Researcher: The target is an SCP2 domain-containing protein from Betaproteobacteria. Its site is mostly helical, with nonpolar side chains among charged ones.

Target sequence: MLSVLEKFKIDVNANAQIQRIVKGWNTEILLEEKDASASYFLDVKDGKIDSVRQFEKGSDPDHQTKIVCDQEIMQGLFEGRVNAIRANNDGLLEIYGGMSDQVKFDAIAIILWGIC

Starting minibinder, 63 residues: SNVRTFTVTEEEAWEVIDIIEDALRGKGVSIKVLQDKEKGVIYMFMRDERGNQLTIVFELLPQ

Co-folded model of the target and the binder:
Amino acid sequence: MLSVLEKFKIDVNANAQIQRIVKGWNTEILLEEKDASASYFLDVKDGKIDSVRQFEKGSDPDHQTKIVCDQEIMQGLFEGRVNAIRANNDGLLEIYGGMSDQVKFDAIAIILWGIC
Amino acid sequence: SNVRTFTVTEEEAWEVIDIIEDALRGKGVSIKVLQDKEKGVIYMFMRDERGNQLTIVFELLPQ
Repeated sequence: MLSVLEKFKIDVNANAQIQRIVKGWNTEILLEEKDASASYFLDVKDGKIDSVRQFEKGSDPDHQTKIVCDQEIMQGLFEGRVNAIRANNDGLLEIYGGMSDQVKFDAIAIILWGIC
Repeated sequence: SNVRTFTVTEEEAWEVIDIIEDALRGKGVSIKVLQDKEKGVIYMFMRDERGNQLTIVFELLPQ
């Protein structure tokens, strides 16, 4: 999972169209895998994903947005095989946080992977 | 098809729409954008060649 997220960081930070959408975006995103002991943290500074970190559940840092799903769904999400909007509507994924963060995340996914 | 609704300014909505349209150009995704001024919403309908459908609804904040 961590290597998938490091690739996502690279892809987001290098994509000019994404960077236009996320300019000035500062947030902290927690990724919680329901069926695993791991959580991950994305730190976003001025539209760049600055760091990707792994944690044990229960020691989670402060965050503005949280995504919760099983490990298989989380991996599909960040590999572009799973659409977050569809997964959320199907009850496979929960998103907690402000709408600005959710809009930006969905736009990033659409630009990287389309509407699969 | 799936629908997600966001509350944003009209300027932000059009900026996001324009960038997504540019990014998906030539990738087999048909995009239709409709504005309902009475409801204060913009609909973005997307369909790909595989039959997947996605709709984003921008609920517009007052200026």

Modeller: All structures and binding effects here are computed, not measured. Each mutant is compared with the reference, the best design so far.

Researcher: What about V29W? Binder Val29, on strand 2, grazes target Ile115.

Modeller: It is predicted to be damaging. No reliable pose emerges, but tryptophan may be too bulky here.

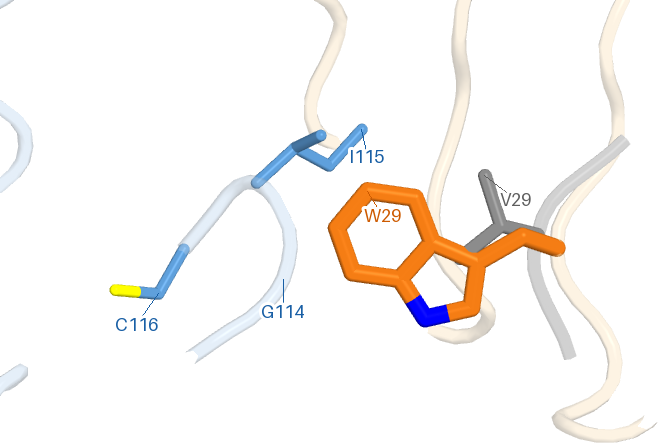
V29W overlaid on the earlier pose near target Gly114, Ile115 and Cys116, with the old side chain gray, the new orange and target residues blue. These views use one predicted model apiece and draw its polar contacts as dashes; the text counts only contacts that most of the models share.

Researcher: And I56P, where strand 4 brushes target Ile110?

Modeller: That is computed to be strongly unfavorable, with no dependable placement. Proline lacks a backbone amide hydrogen and probably disrupts the sheet.

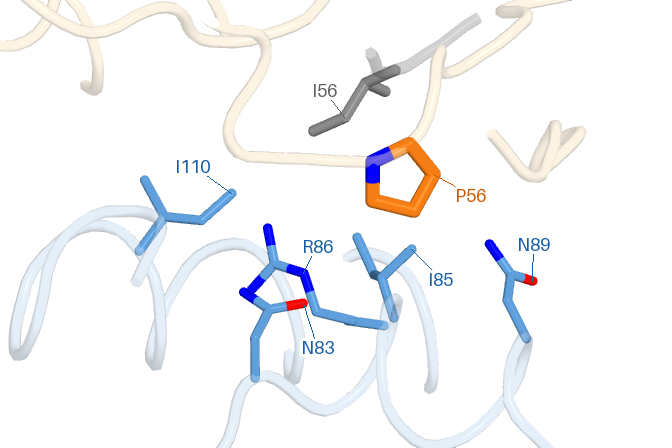
I56P overlaid on the earlier pose, near target Ile85 and Ile110.

Researcher: Binder Met46, on strand 3, rests against target Ile115. How does M46I fare?

Modeller: The replacement is predicted to be damaging. Its contacts are uncertain; branched isoleucine may lack methionine's flexible reach.

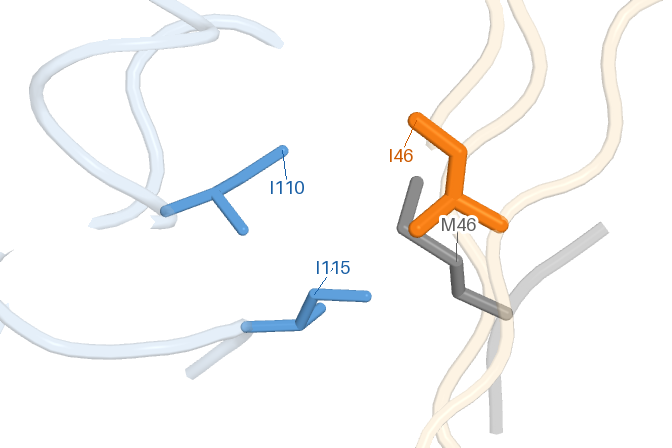
M46I with target Ile110 and Ile115.

Researcher: And M46E, at that same contact?

Modeller: Glutamate is predicted to be severely damaging. The pose is unresolved, but a charge probably suits this nonpolar spot poorly.

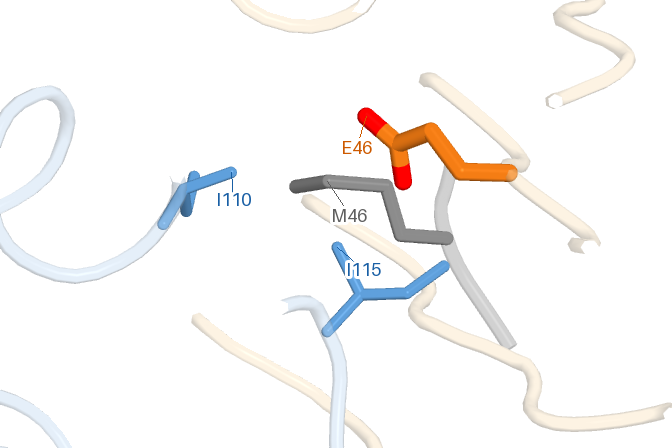
M46E with target Ile110 and Ile115.

Researcher: Binder Arg4, on strand 1, lies against target Ile85 and forms a salt bridge with Asp106. Binder Gln53 skims target Arg86 and Ile115. What does R4P+Q53E do?

Modeller: The pair is computed to be unfavorable and has no trustworthy pose. Proline cannot keep the salt bridge, though this mutant alone cannot assign blame.

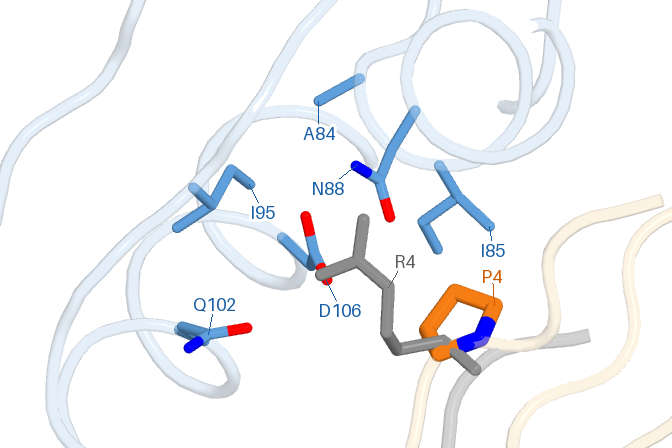
R4P overlaid on the earlier pose, near target Ile85 and Asp106.

Researcher: What if R4V alone replaces that arginine?

Modeller: It is predicted to be very damaging. Placement is uncertain, but short, neutral valine cannot pair with target Asp106, which likely matters.

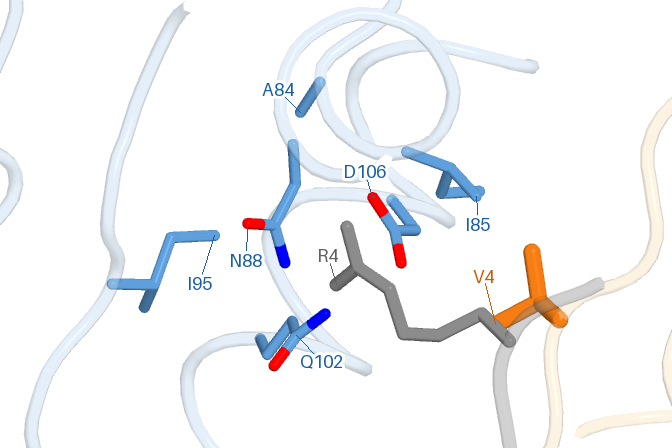
R4V with target Ile85, Gln102 and Asp106.

Researcher: And R4V+T5W? Binder Thr5 lightly touches target Met99.

Modeller: This is computed to be unfavorable against the reference, though less so than R4V alone. Without a credible pose, any compensation by tryptophan is unexplained.

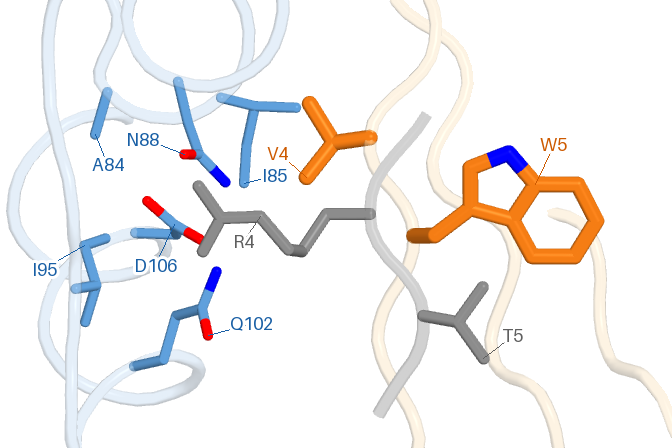
R4V+T5W with target Ile85, Gln102 and Asp106.

Researcher: How about R4Y, exchanging the salt-bridging arginine for tyrosine?

Modeller: Tyrosine is computed to be highly unfavorable. Its contacts are unknown, but a hydroxyl apparently cannot stand in for the charge.

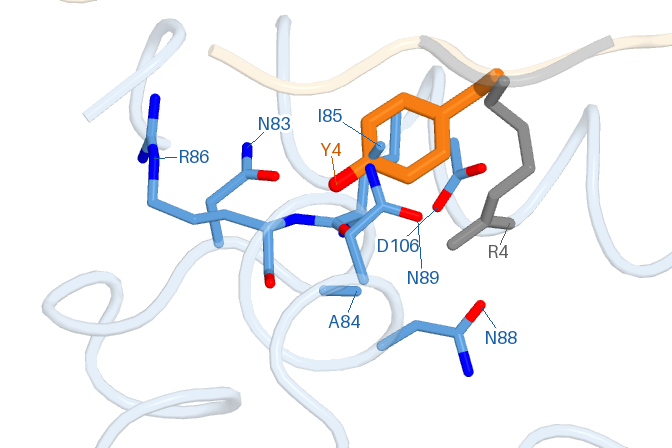
R4Y overlaid on the earlier pose, near target Ile85, Arg86 and Asp106.

Researcher: And R4F in the same place?

Modeller: It too is predicted to be severely damaging, with no settled pose. Nonpolar surface for target Ile85 seems insufficient by itself.

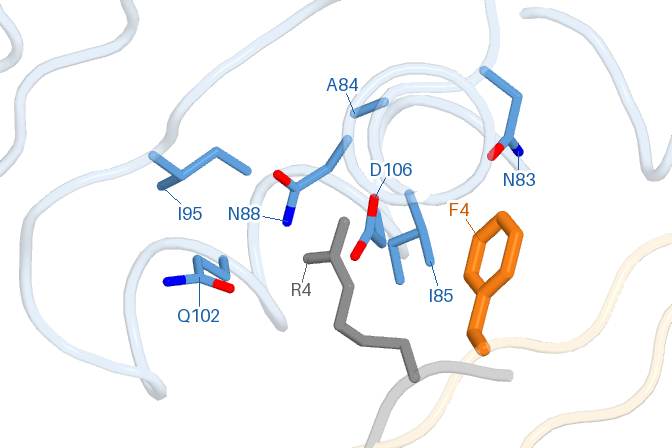
R4F with target Ile85, Ile95 and Asp106.

Researcher: Binder Thr7 grazes target Met99, and binder Asp48 sits against target Ile115. What of T7L+D48F?

Modeller: Together they are computed to be strongly unfavorable, leaving the binder's position unclear. Phenylalanine might crowd the target loop, but either replacement could be responsible.

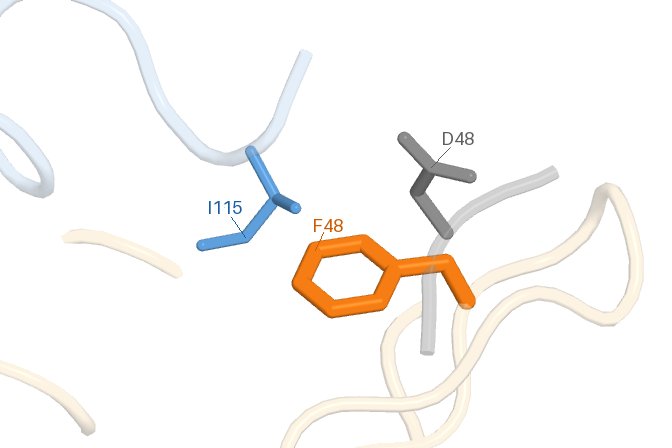
D48F with target Ile115.

Researcher: What about Q53E alone, where strand 4 skims target Arg86 and Ile115?

Modeller: It is predicted to be tolerated, about level with the reference, which stays. Binder Glu53 makes a backbone hydrogen bond with target Arg86, to no evident benefit. This points to proline as the problem in R4P+Q53E.

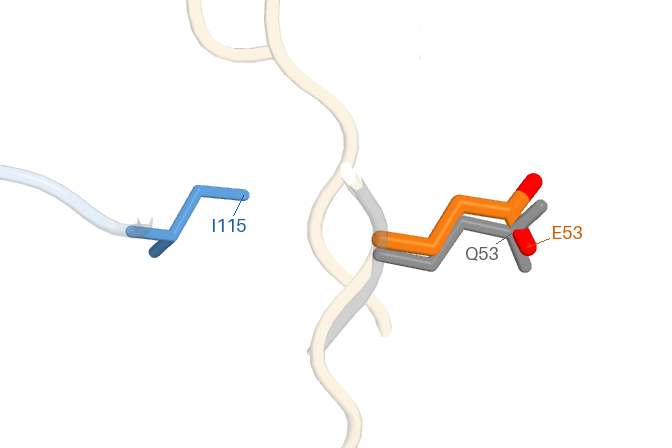
Q53E with target Ile115.

Researcher: And R4K, where arginine meets target Ile85 and Asp106?

Modeller: Lysine is predicted to be greatly advantageous, and this mutant becomes the reference. Binder Lys4 keeps the packing and salt bridge and adds a hydrogen bond to target Gln102, although binder Leu24 loses contact with target Ile110. The position seems to need positive charge, and slimmer lysine may fit better.

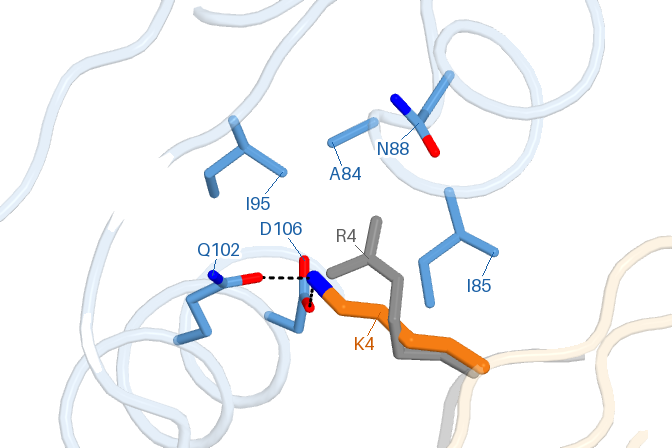
R4K with target Ile85, Gln102 and Asp106.

Researcher: In the binder's helix, Ala23 now nestles against target Gln17 and Ile111, while on strand 3 binder Asp48 meets target Ile115. How does A23R+D48G do?

Modeller: The combination is predicted to be very damaging and yields no reliable pose. Arginine may crowd the helix contact, or glycine may loosen the strand; their effects are not separated.

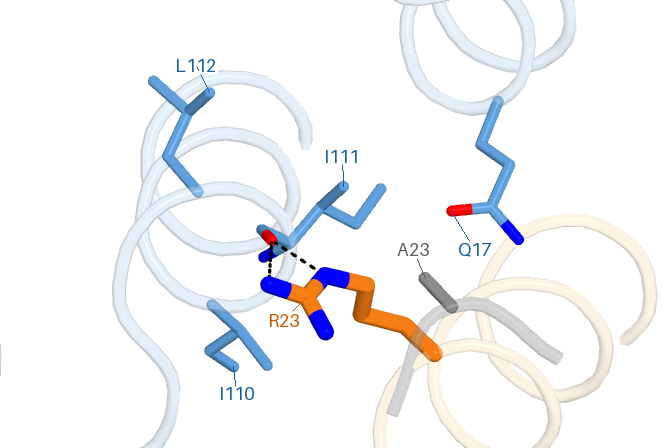
A23R with target Gln17, Ile110 and Ile111.

Researcher: Binder Phe6, on strand 1, lies across target Gln102, Val103 and Asp106. What does F6Y do?

Modeller: It is computed to be favorable and joins R4K in the reference. The ring keeps those contacts and gains a hydrogen bond to target Asp106, so the hydroxyl is the likely reason. Binder Glu12 also settles against target Ser100, and binder Phe58 against target Val103.

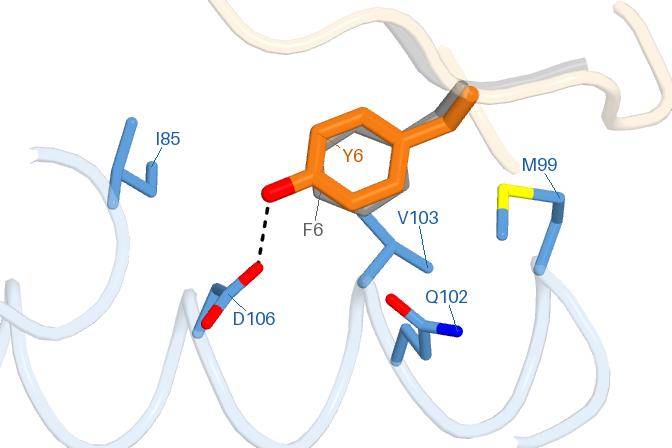
F6Y with target Gln102, Val103 and Asp106.

Researcher: And I19T+I56L? Binder Ile19, on the helix, contacts target Gln17, Arg20 and Ile21; binder Ile56 brushes target Ile110.

Modeller: This pair is predicted to be advantageous, and both carry forward. Binder Thr19 keeps those neighbors and hydrogen bonds to target Arg20, while binder Leu56 only grazes target Ile85 and Ile110. Binder Glu15 gains packing with target Ile21, but binder Tyr6 and Phe58 lose theirs with target Gln102 and Val103, respectively. Threonine plausibly suits this partly polar patch, though neither replacement can take sole credit.

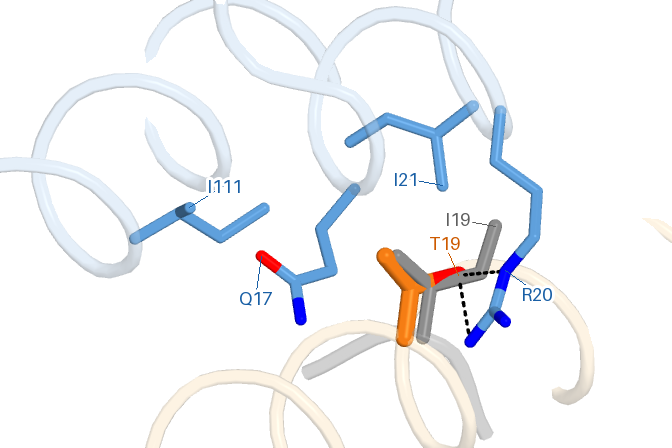
I19T with target Gln17, Arg20 and Ile21.

Researcher: On the helix, binder Val16 leans on target Val103; on strand 3, binder Arg47 just reaches target Ile115. What about V16L+R47L?

Modeller: They are predicted to be tolerated, without displacing the reference. Binder Leu16 additionally reaches target Ile21, and binder Leu47 stays peripheral. Binder Leu24 and Leu56 gain packing with target Ile110. However, binder Glu12 loses a hydrogen bond to target Ser100, and binder Glu15 and Ile20 lose packing with target Ile21 and Ala107, respectively. The changes may cancel.

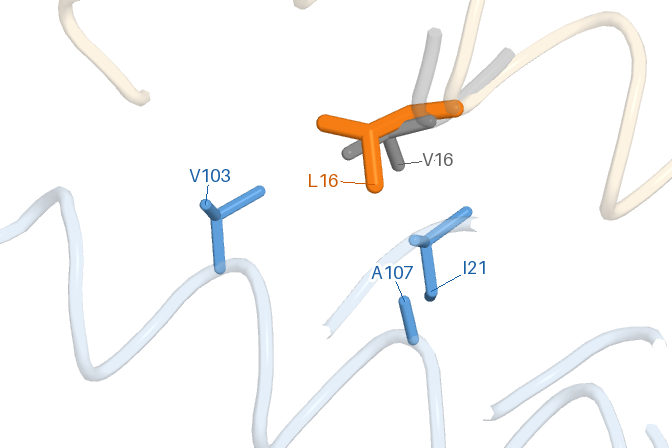
V16L with target Ile21, Val103 and Ala107.

Researcher: And R47F, at that glancing contact with target Ile115?

Modeller: It is computed to be neutral, so the reference stands. The ring hardly engages the target, perhaps explaining the indifference. Binder Val3 gains a backbone hydrogen bond with target Asn89, and binder Met46 meets target Ile110, without clear benefit.

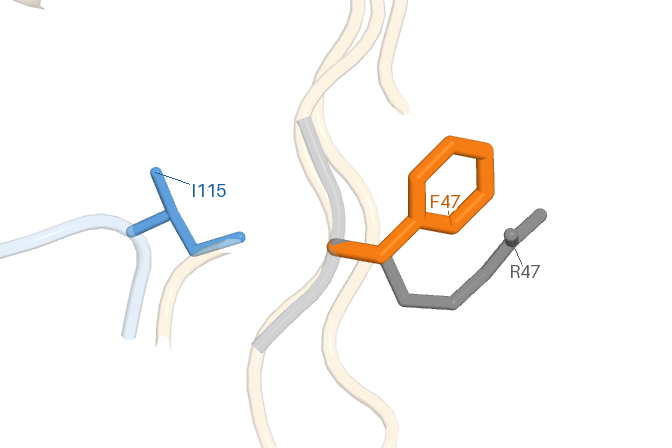
R47F with target Ile115.

Researcher: Which design ranks best overall?

Modeller: The one carrying R4K+F6Y+I19T+I56L, computed to be far more favorable than the start, with a confidently modelled interface.

Its sequence: SNVKTYTVTEEEAWEVIDTIEDALRGKGVSIKVLQDKEKGVIYMFMRDERGNQLTLVFELLPQ

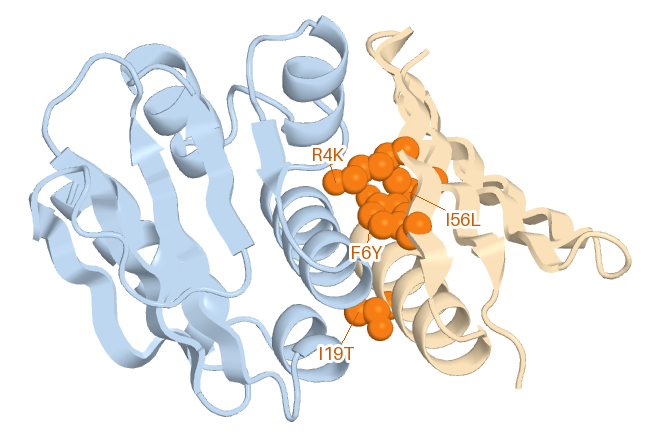
The final complex, target pale blue and binder pale orange, with side chains that differ from the start as orange spheres.

Researcher: What does this target want from a binder?

Modeller: The predictions favor a positive charge at binder position 4, lysine over arginine, and tyrosine at 6. Both engage target Asp106 while covering target Ile85 and Val103, respectively.

On the binder's helix, they favor Thr19 beside target Arg20, assessed only together with binder Leu56. Acidic binder Glu12 and Asp22 pair with target Lys104 and Arg20, while nonpolar binder Val16, Ile20 and Ala23 cover target Val103, Ala107, Ile110 and Ile111. From the binder's sheet, Met46, Asp48, Asn52 and Leu54 surround target Ile115.

They disfavor uncharged residues at binder position 4, isoleucine or glutamate at 46, tryptophan at 29 and proline at 56. Both paired replacements involving binder Asp48 also fare badly, while those tried at 47 and 53 offer little: an extra modelled contact does not always improve predicted binding.